# Mutating a minibinder against PqqD

The target was coenzyme PQQ synthesis protein D (PqqD) from Bacillota, possibly a single domain of it.

Target sequence: MKYAIQPGVLLETVCDEHLLIATGEARGKVPYVKNLNETGAWFWQLFEKQLDLAQIEQQAIQTFHISAEQAHNALTAFFGKLQNDGYLIVPKE

Starting binder: SEEKRRELRKLKNDLDAMARVVAIVLPPEDAKGIFREIRKFRKRRESYERSGSATIEELEQLLDEEKDYLRAVLHSPLVRYIDDNEDNQ

Co-folded model of the target and the binder:
């Protein structure tokens, strides 16, 4: 699955809270705030740095000492939920 | 002290980020009073820094007041959240 960040969505970290917010034209598409936990913010930041899902999975395995299956399932659930909520899109088509 | 100055600088950066979030997520017409209050905090901050006699403790108290205000705005009914702070599932 190839995801892209909905144009205008930012992660802002303020006072120990990680908030996904929409700016510009995205405000009409995603007019709400989503709070991410530390793991979710970590995933998002790596994705912003242009790592693909396989690269993020490898870093999750190494960082959290989990299995490949656990990393894959966590990322799939995380990105799928964000796509359903409008913070990520599947471009093209 | 240098450590305290570093802590206050971080707090100022956090407050600037919180104000940016408020400006993004609130409709300007519905939030005019909130923006006016933010400007008042910023003018007070400028005044404290210009005075030359303001203490670090006085500046810290002012910044904490702004933090409490902005946090209250962010957690108010004016800001719409999707899902609570669970694991996004």
């Amino acid at each position: 699955m190839k995801y892209a960040i909905q144009p205008g969505v930012l992660l802002e970290t303020v006072c120990d809270e990680h908030l996904l917010i929409a700016t510009g034209e995205a405000r009409g598409k995603v007019p709400y705030v989503k709070n991410l936990n530390e793991t979710g913010a970590w995933f998002w930041q790596l994705f912003e740095k242009q790592l693909d899902l396989a690269q993020i999975e490898q870093q999750a395995i190494q960082t959290f000492h989990i299995s490949a299956e656990q990393a894959h399932n966590a990322l799939t659930a995380f990105f799928g939920k964000l796509q359903n909520d409008g913070y990520l899109i599947v471009p093209k088509e | 002290s240098e450590e305290k100055r570093r802590e206050l600088r971080k707090l100022k950066n956090d407050l600037d980020a919180m104000a940016r979030v408020v400006a993004i997520v609130l409709p300007p017409e519905d939030a005019k009073g909130i923006f006016r209050e933010i400007r008042k905090f910023r003018k007070r901050r400028e005044s404290y820094e210009r005075s030359g006699s303001a203490t670090i403790e006085e500046l810290e108290q002012l910044l904490d007041e702004e933090k409490d205000y902005l946090r209250a705005v962010l957690h108010s009914p004016l800001v719409r959240y999707i899902d609570d702070n669970e694991d996004n599932q």

Every structure and outcome here was computed by structure prediction; nothing was measured.

## I24Y and I82W

Binder I24, in helix 1, lay against target I21 and T23. Binder I82, in the C-terminal loop, touched target Y32, K34, D85 and Y87 and made a backbone hydrogen bond with V33. With both made aromatic, recognition was predicted to deteriorate, and the starting binder remained the working design. No reliable pose emerged; either ring may have been too bulky.

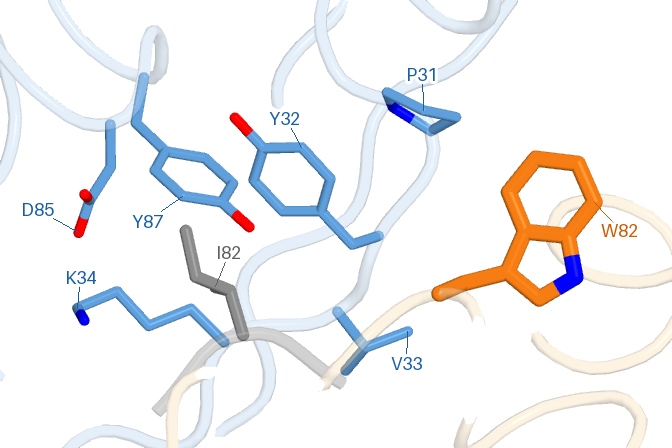
I82W overlaid on the earlier pose near target Y32, K34, D85 and Y87, with the old side chain gray, the new orange and target residues blue. Each close-up shows one of several predicted models, with close polar atoms joined by dashes; some don't hold up in repeat predictions, and the text doesn't count them.

## L63K and E86D

Neither L63 in binder helix 3 nor E86 in the loop touched the target consistently. Predicted binding was much higher, and this variant became the working design. K63 made no steady contact and D86 only grazed target N35, but the pose shifted. Binder D14 and L70 engaged target C15, and binder K10 paired with target D16, while binder R80 lost its backbone bond to target V33. The mutations' own contacts did not explain the gain.

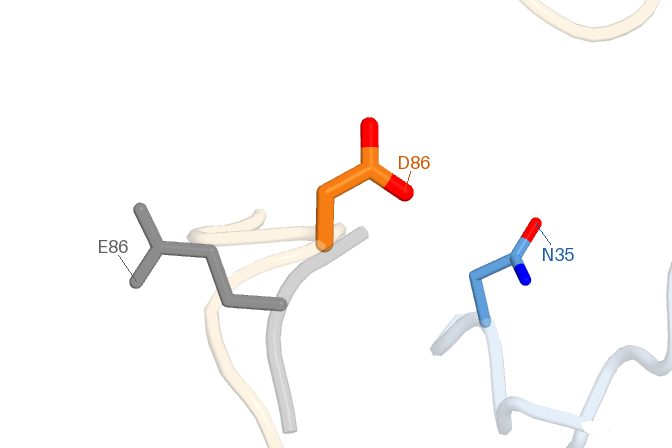
E86D beside target N35.

## H75R and R80P

Binder H75, in helix 3, hydrogen-bonded to target E17, while loop residue R80 now only brushed target V33. The variant was predicted to associate far more readily, and both mutations were kept. R75 formed a salt bridge with E17, and P80 rested on V33 with the backbone bond restored. Arginine's dependable positive charge and proline's stiffening of the loop could each have helped.

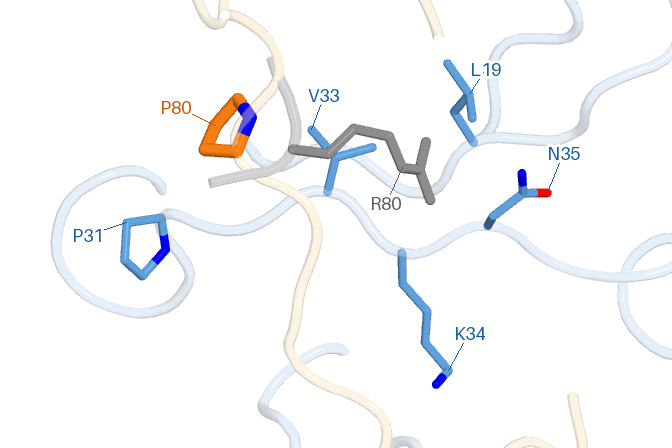
R80P near target L19, P31 and V33.

## A17G and I24M

In binder helix 1, A17 skimmed target E12, T13 and V14, and I24 lay on target I21 and T23. These mutations gave a weaker predicted binder and were discarded. M24 traded T23 for E12, while binder R20 and V21 lost their packing on E12. Glycine may have loosened the helix, or methionine displaced its neighbors.

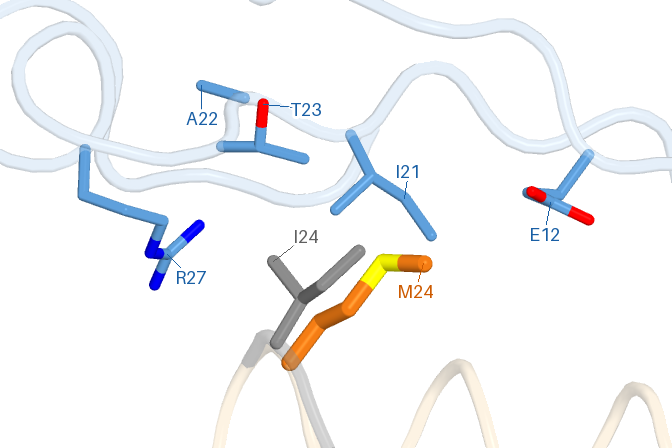
I24M among target E12, I21 and T23.

## R45N and V79I

Binder R45, in helix 2, had no lasting target contact; loop residue V79 leaned on target V33. The target was predicted to be held more tightly, so both mutations joined the working design. N45 stayed off the interface and I79 still met V33. Isoleucine's extra carbon may have improved the fit, though neither mutation was tested alone.

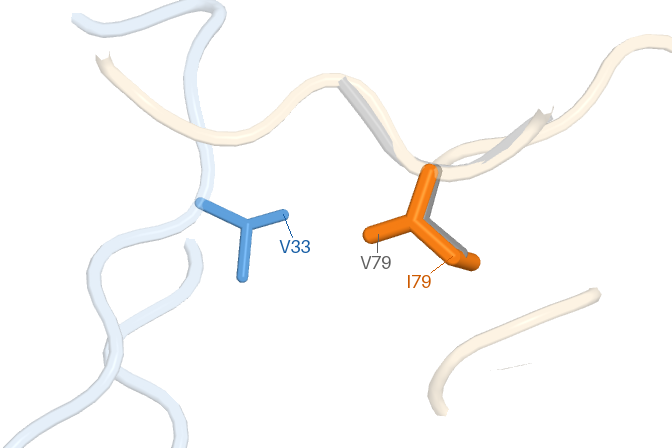
V79I against target V33.

## M18Y and D84N

M18 in binder helix 1 touched target V14. Loop residue D84 formed salt bridges with target K34 and K81, despite the like charge of nearby target D85. Predicted recognition deteriorated sharply, with no trustworthy pose, and the variant was dropped. Neutral asparagine could not form those bridges, and tyrosine may have crowded V14.

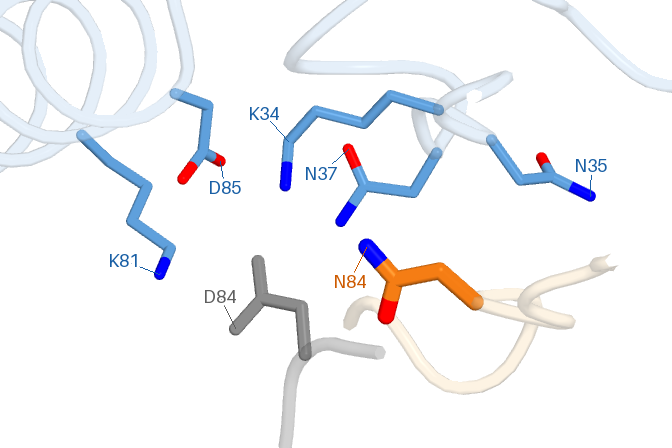
D84N overlaid on the earlier pose near target K34, K81 and D85.

## L70A and I79F

L70 in binder helix 3 covered target V14 and C15, and loop residue I79 met target V33. Computed binding was much lower, so the working design stood. A70 reached only C15, and F79 hardly touched V33. Alanine was probably too short, and the flat ring a poor substitute for a branched chain.

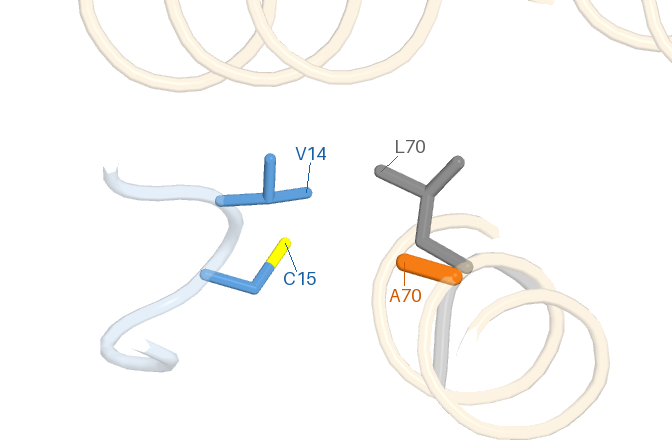
L70A beside target V14 and C15.

## V25S and P80F

V25 in binder helix 1 nestled against target I21, R27 and V33, while binder P80 touched V33 and bonded to its backbone. The variant was predicted to associate far less readily and was set aside. Its pose was uncertain. Serine would put a hydroxyl in a largely nonpolar spot, and phenylalanine would remove proline's restraint on the loop.

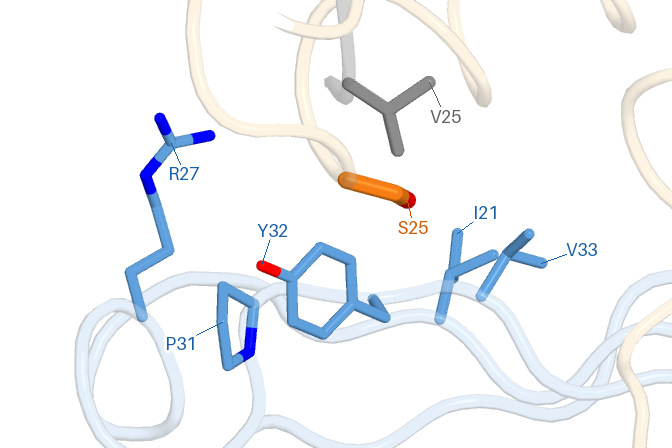
V25S near target I21, R27 and V33.

## V21N and R71K

Binder V21, in helix 1, sat against target E12 and L19; R71, in helix 3, just reached target C15. The result was a much weaker predicted binder, with no dependable pose, and was rejected. Burying a polar amide against L19 seemed likelier to be costly than the conservative lysine swap.

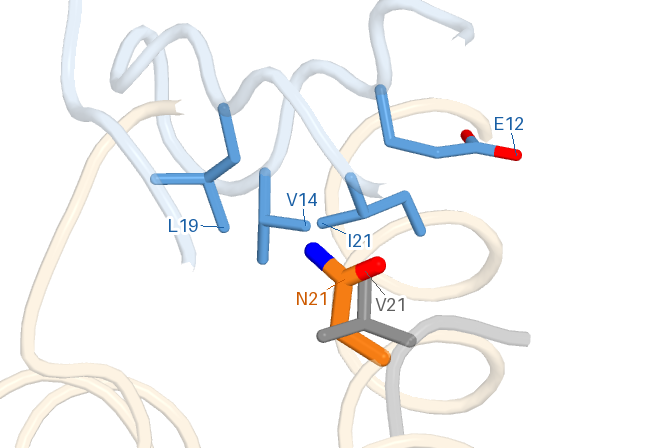
V21N overlaid on the earlier pose near target E12 and L19.

## R20M and Y81N

R20 in binder helix 1 lay along target E12 and formed a salt bridge with it; loop residue Y81 rested on target V33. The predicted hold was far weaker, and neither mutation was kept. M20 only grazed target L10 and E12, while N81 hydrogen-bonded to target N35. That bond apparently could not replace the lost charge pair and V33 packing.

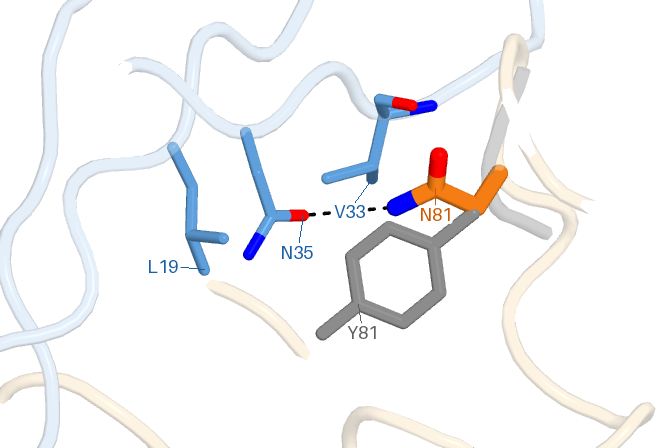
Y81N near target L19, V33 and N35.

## D14P and I24A

In binder helix 1, D14 touched target C15 and hydrogen-bonded to its backbone, while I24 covered target I21 and T23. Recognition was predicted to decline, leaving the working design unchanged. P14 merely brushed target V14, and A24 gave up its packing, though its backbone bonded to target R27. The lost contacts probably mattered, and proline also tends to disrupt helices.

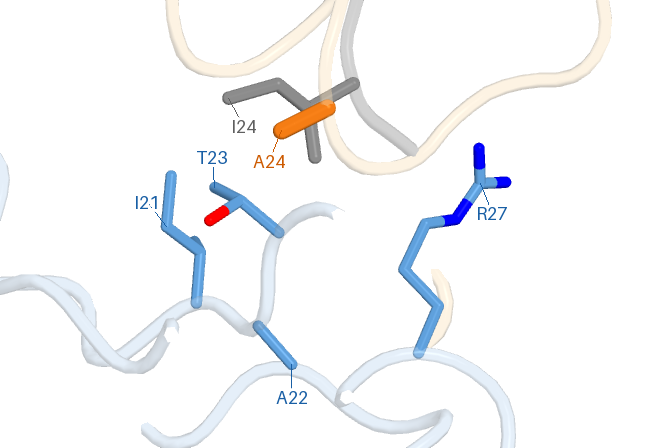
I24A near target I21, T23 and R27.

## P80L and Y81L

Both binder loop residues touched target V33, P80 also through a backbone bond. Predicted binding was lower, and the variant was discarded. L80 kept that bond but packed on target Y32, while L81 touched target V33 and N35. Without proline, the loop may have settled less favorably.

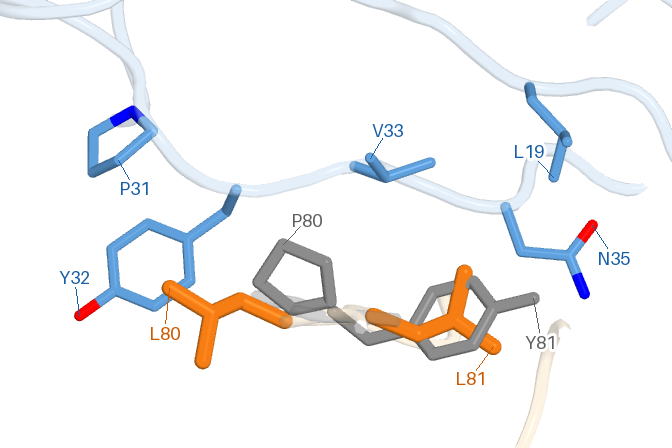
P80L and Y81L around target Y32, V33 and N35.

## R20Y and I79T

Binder R20 paired with target E12, and binder I79 leaned on target V33. The variant was expected to associate much less readily and was not kept. The pose shifted: Y20 spread over target L10, E12 and I21 without a salt bridge, T79 lost steady contact, and the backbone bond to V33 from binder P80 disappeared. Broader packing apparently could not offset these losses.

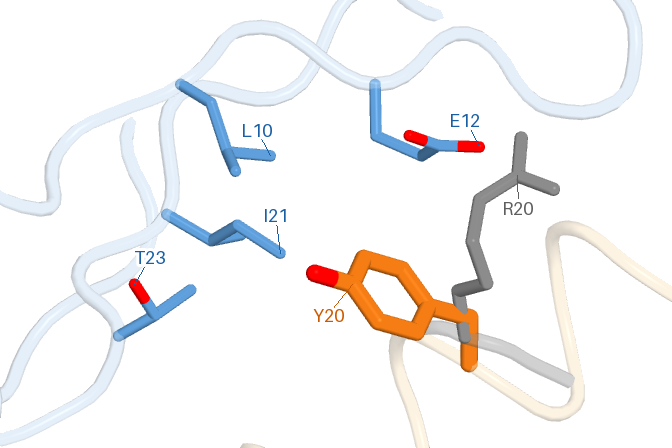
R20Y near target L10, E12 and I21.

## L70R and Q89L

Binder L70 covered target V14 and C15, while the terminal Q89 had no stable contact. The mutations made a weaker predicted binder and were dropped. R70 retained both contacts, and L89 reached a mostly hydrophobic patch of target T39, F43, F64, I66 and A74. Placing a charge against V14 or pinning a flexible tail may have outweighed that gain.

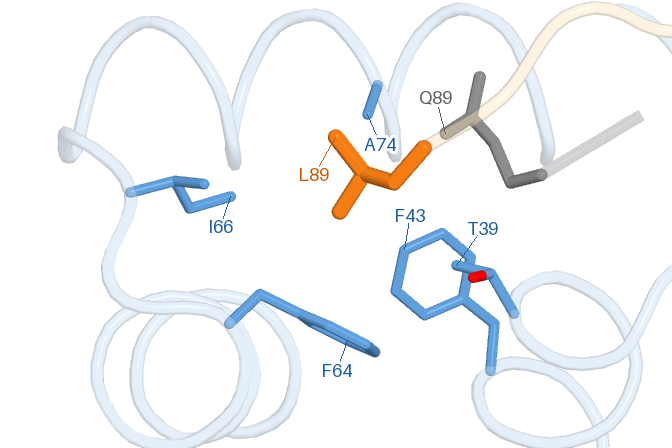
Q89L near target F43, F64 and I66, with the old binder overlaid on the new pose.

## A17K and L70I

Binder A17 lightly touched target E12, T13 and V14, and binder L70 lay on target V14 and C15. The target was predicted to be held more weakly, so the working design stayed. K17 packed on E12 and V14 and bonded to the T13 backbone; I70 kept leucine's contacts. However, binder D14 lost its bond to C15 and binder M18 left V14, suggesting that lysine crowded its neighbors.

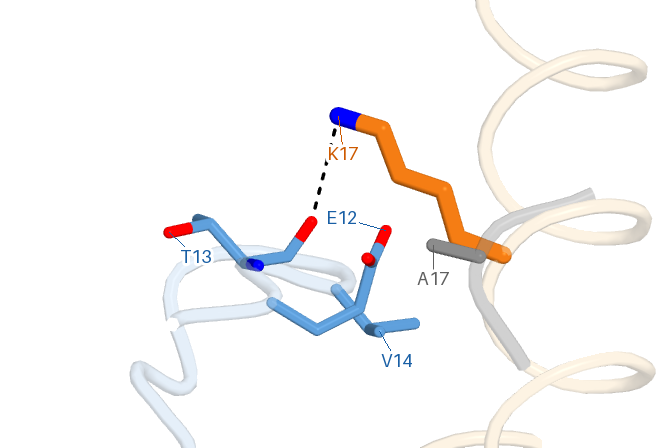
A17K beside target E12, T13 and V14.

## Y81V and N88W

In the binder loop, Y81 rested on target V33, whereas N88 had no regular partner. Modelled recognition deteriorated, and the variant was rejected. V81 still touched V33 and W88 reached target T39, F43 and A74, but binder P80 slipped from V33 to target Y32. Anchoring the tail or shrinking residue 81 may have disturbed the loop.

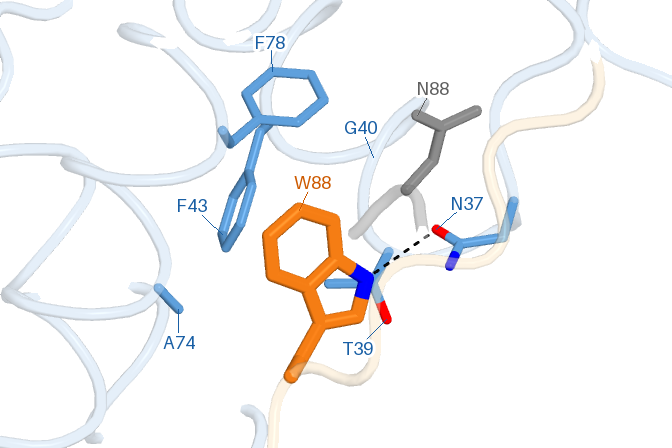
N88W near target T39, F43 and A74, with the old binder overlaid on the new pose.

## L74Q and D86N

L74 in binder helix 3 lay against target V14 and E17; loop residue D86 now had no steady contact. Predicted binding fell steeply, and both mutations were discarded. Q74 kept those contacts and added a hydrogen bond to the V14 backbone, while N86 remained unengaged. Burying an amide may have been costly, though the lost negative charge could also have mattered.

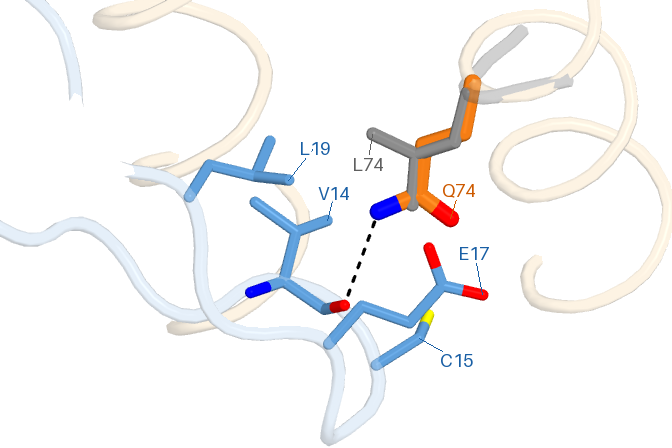
L74Q near target V14 and E17.

## L70Y and Q89R

Binder L70 packed against target V14 and C15, and binder Q89 had no consistent partner. The variant was predicted to associate far less readily and was set aside. Y70 touched the same residues and R89 found none, so the contacts left the drop unexplained.

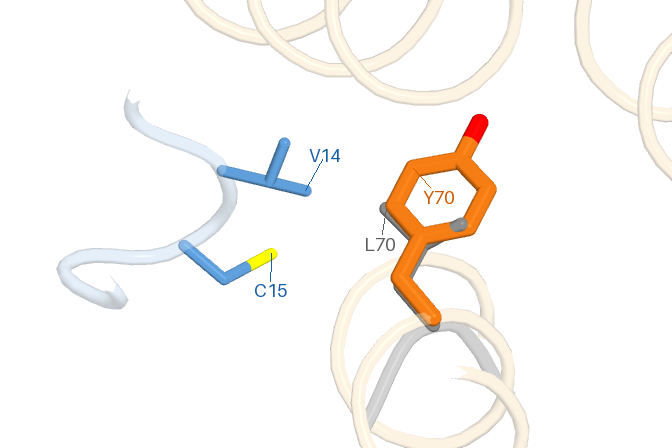
L70Y beside target V14 and C15.

## R20K and P80D

Binder R20 formed a salt bridge with target E12, and binder P80 packed on and backbone-bonded to target V33. The outcome was a weaker predicted binder, which was not adopted. K20 preserved the bridge, and D80 kept the backbone bond but packed on target Y32, as L80 had. Proline's loss was a plausible cause, though lysine may have contributed.

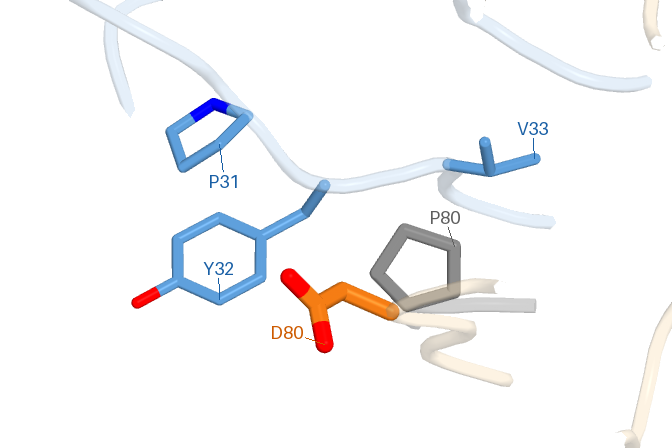
P80D near target P31, Y32 and V33.

## The final design

The best design carried R45N, L63K, H75R, V79I, R80P and E86D. It was predicted to bind far better than the starting binder, with a confidently modelled interface.

Final sequence: SEEKRRELRKLKNDLDAMARVVAIVLPPEDAKGIFREIRKFRKRNESYERSGSATIEELEQLKDEEKDYLRAVLRSPLIPYIDDNDDNQ

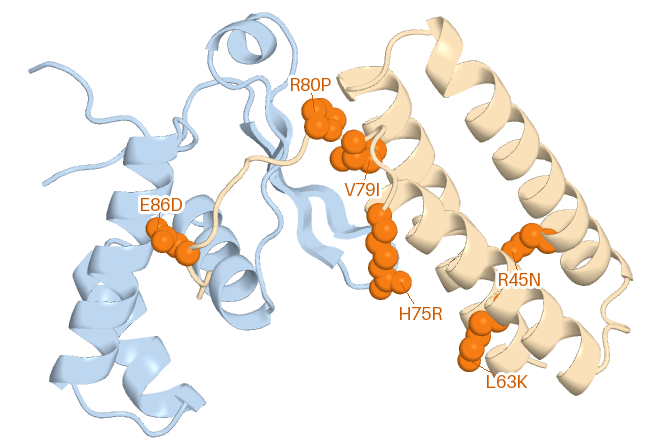
The final complex, with the target pale blue, the binder pale orange and the changed side chains as orange spheres.

## What PqqD wants from a binder

Because mutations came in pairs, these preferences are inferences. The predictions favor moderately sized nonpolar side chains on the binder's helices: M18, L70 and L74 against target V14, V21 against target L19, and I24 and V25 against target I21. Around them, they favor binder R20 and R75 opposite target E12 and E17, binder D14 bonding to the target C15 backbone, and an acidic binder D84 facing target K34 and K81.

In the binder loop, the predictions favor I79, P80 and Y81 gathered on target V33, with P80 and I82 bonding to its backbone. They disfavor polar or tiny replacements at the nonpolar positions, new aromatic rings in the interface, and loss of the proline or salt bridges. Extra contacts were no guarantee: both variants whose tails reached target F43 had weaker predicted binding.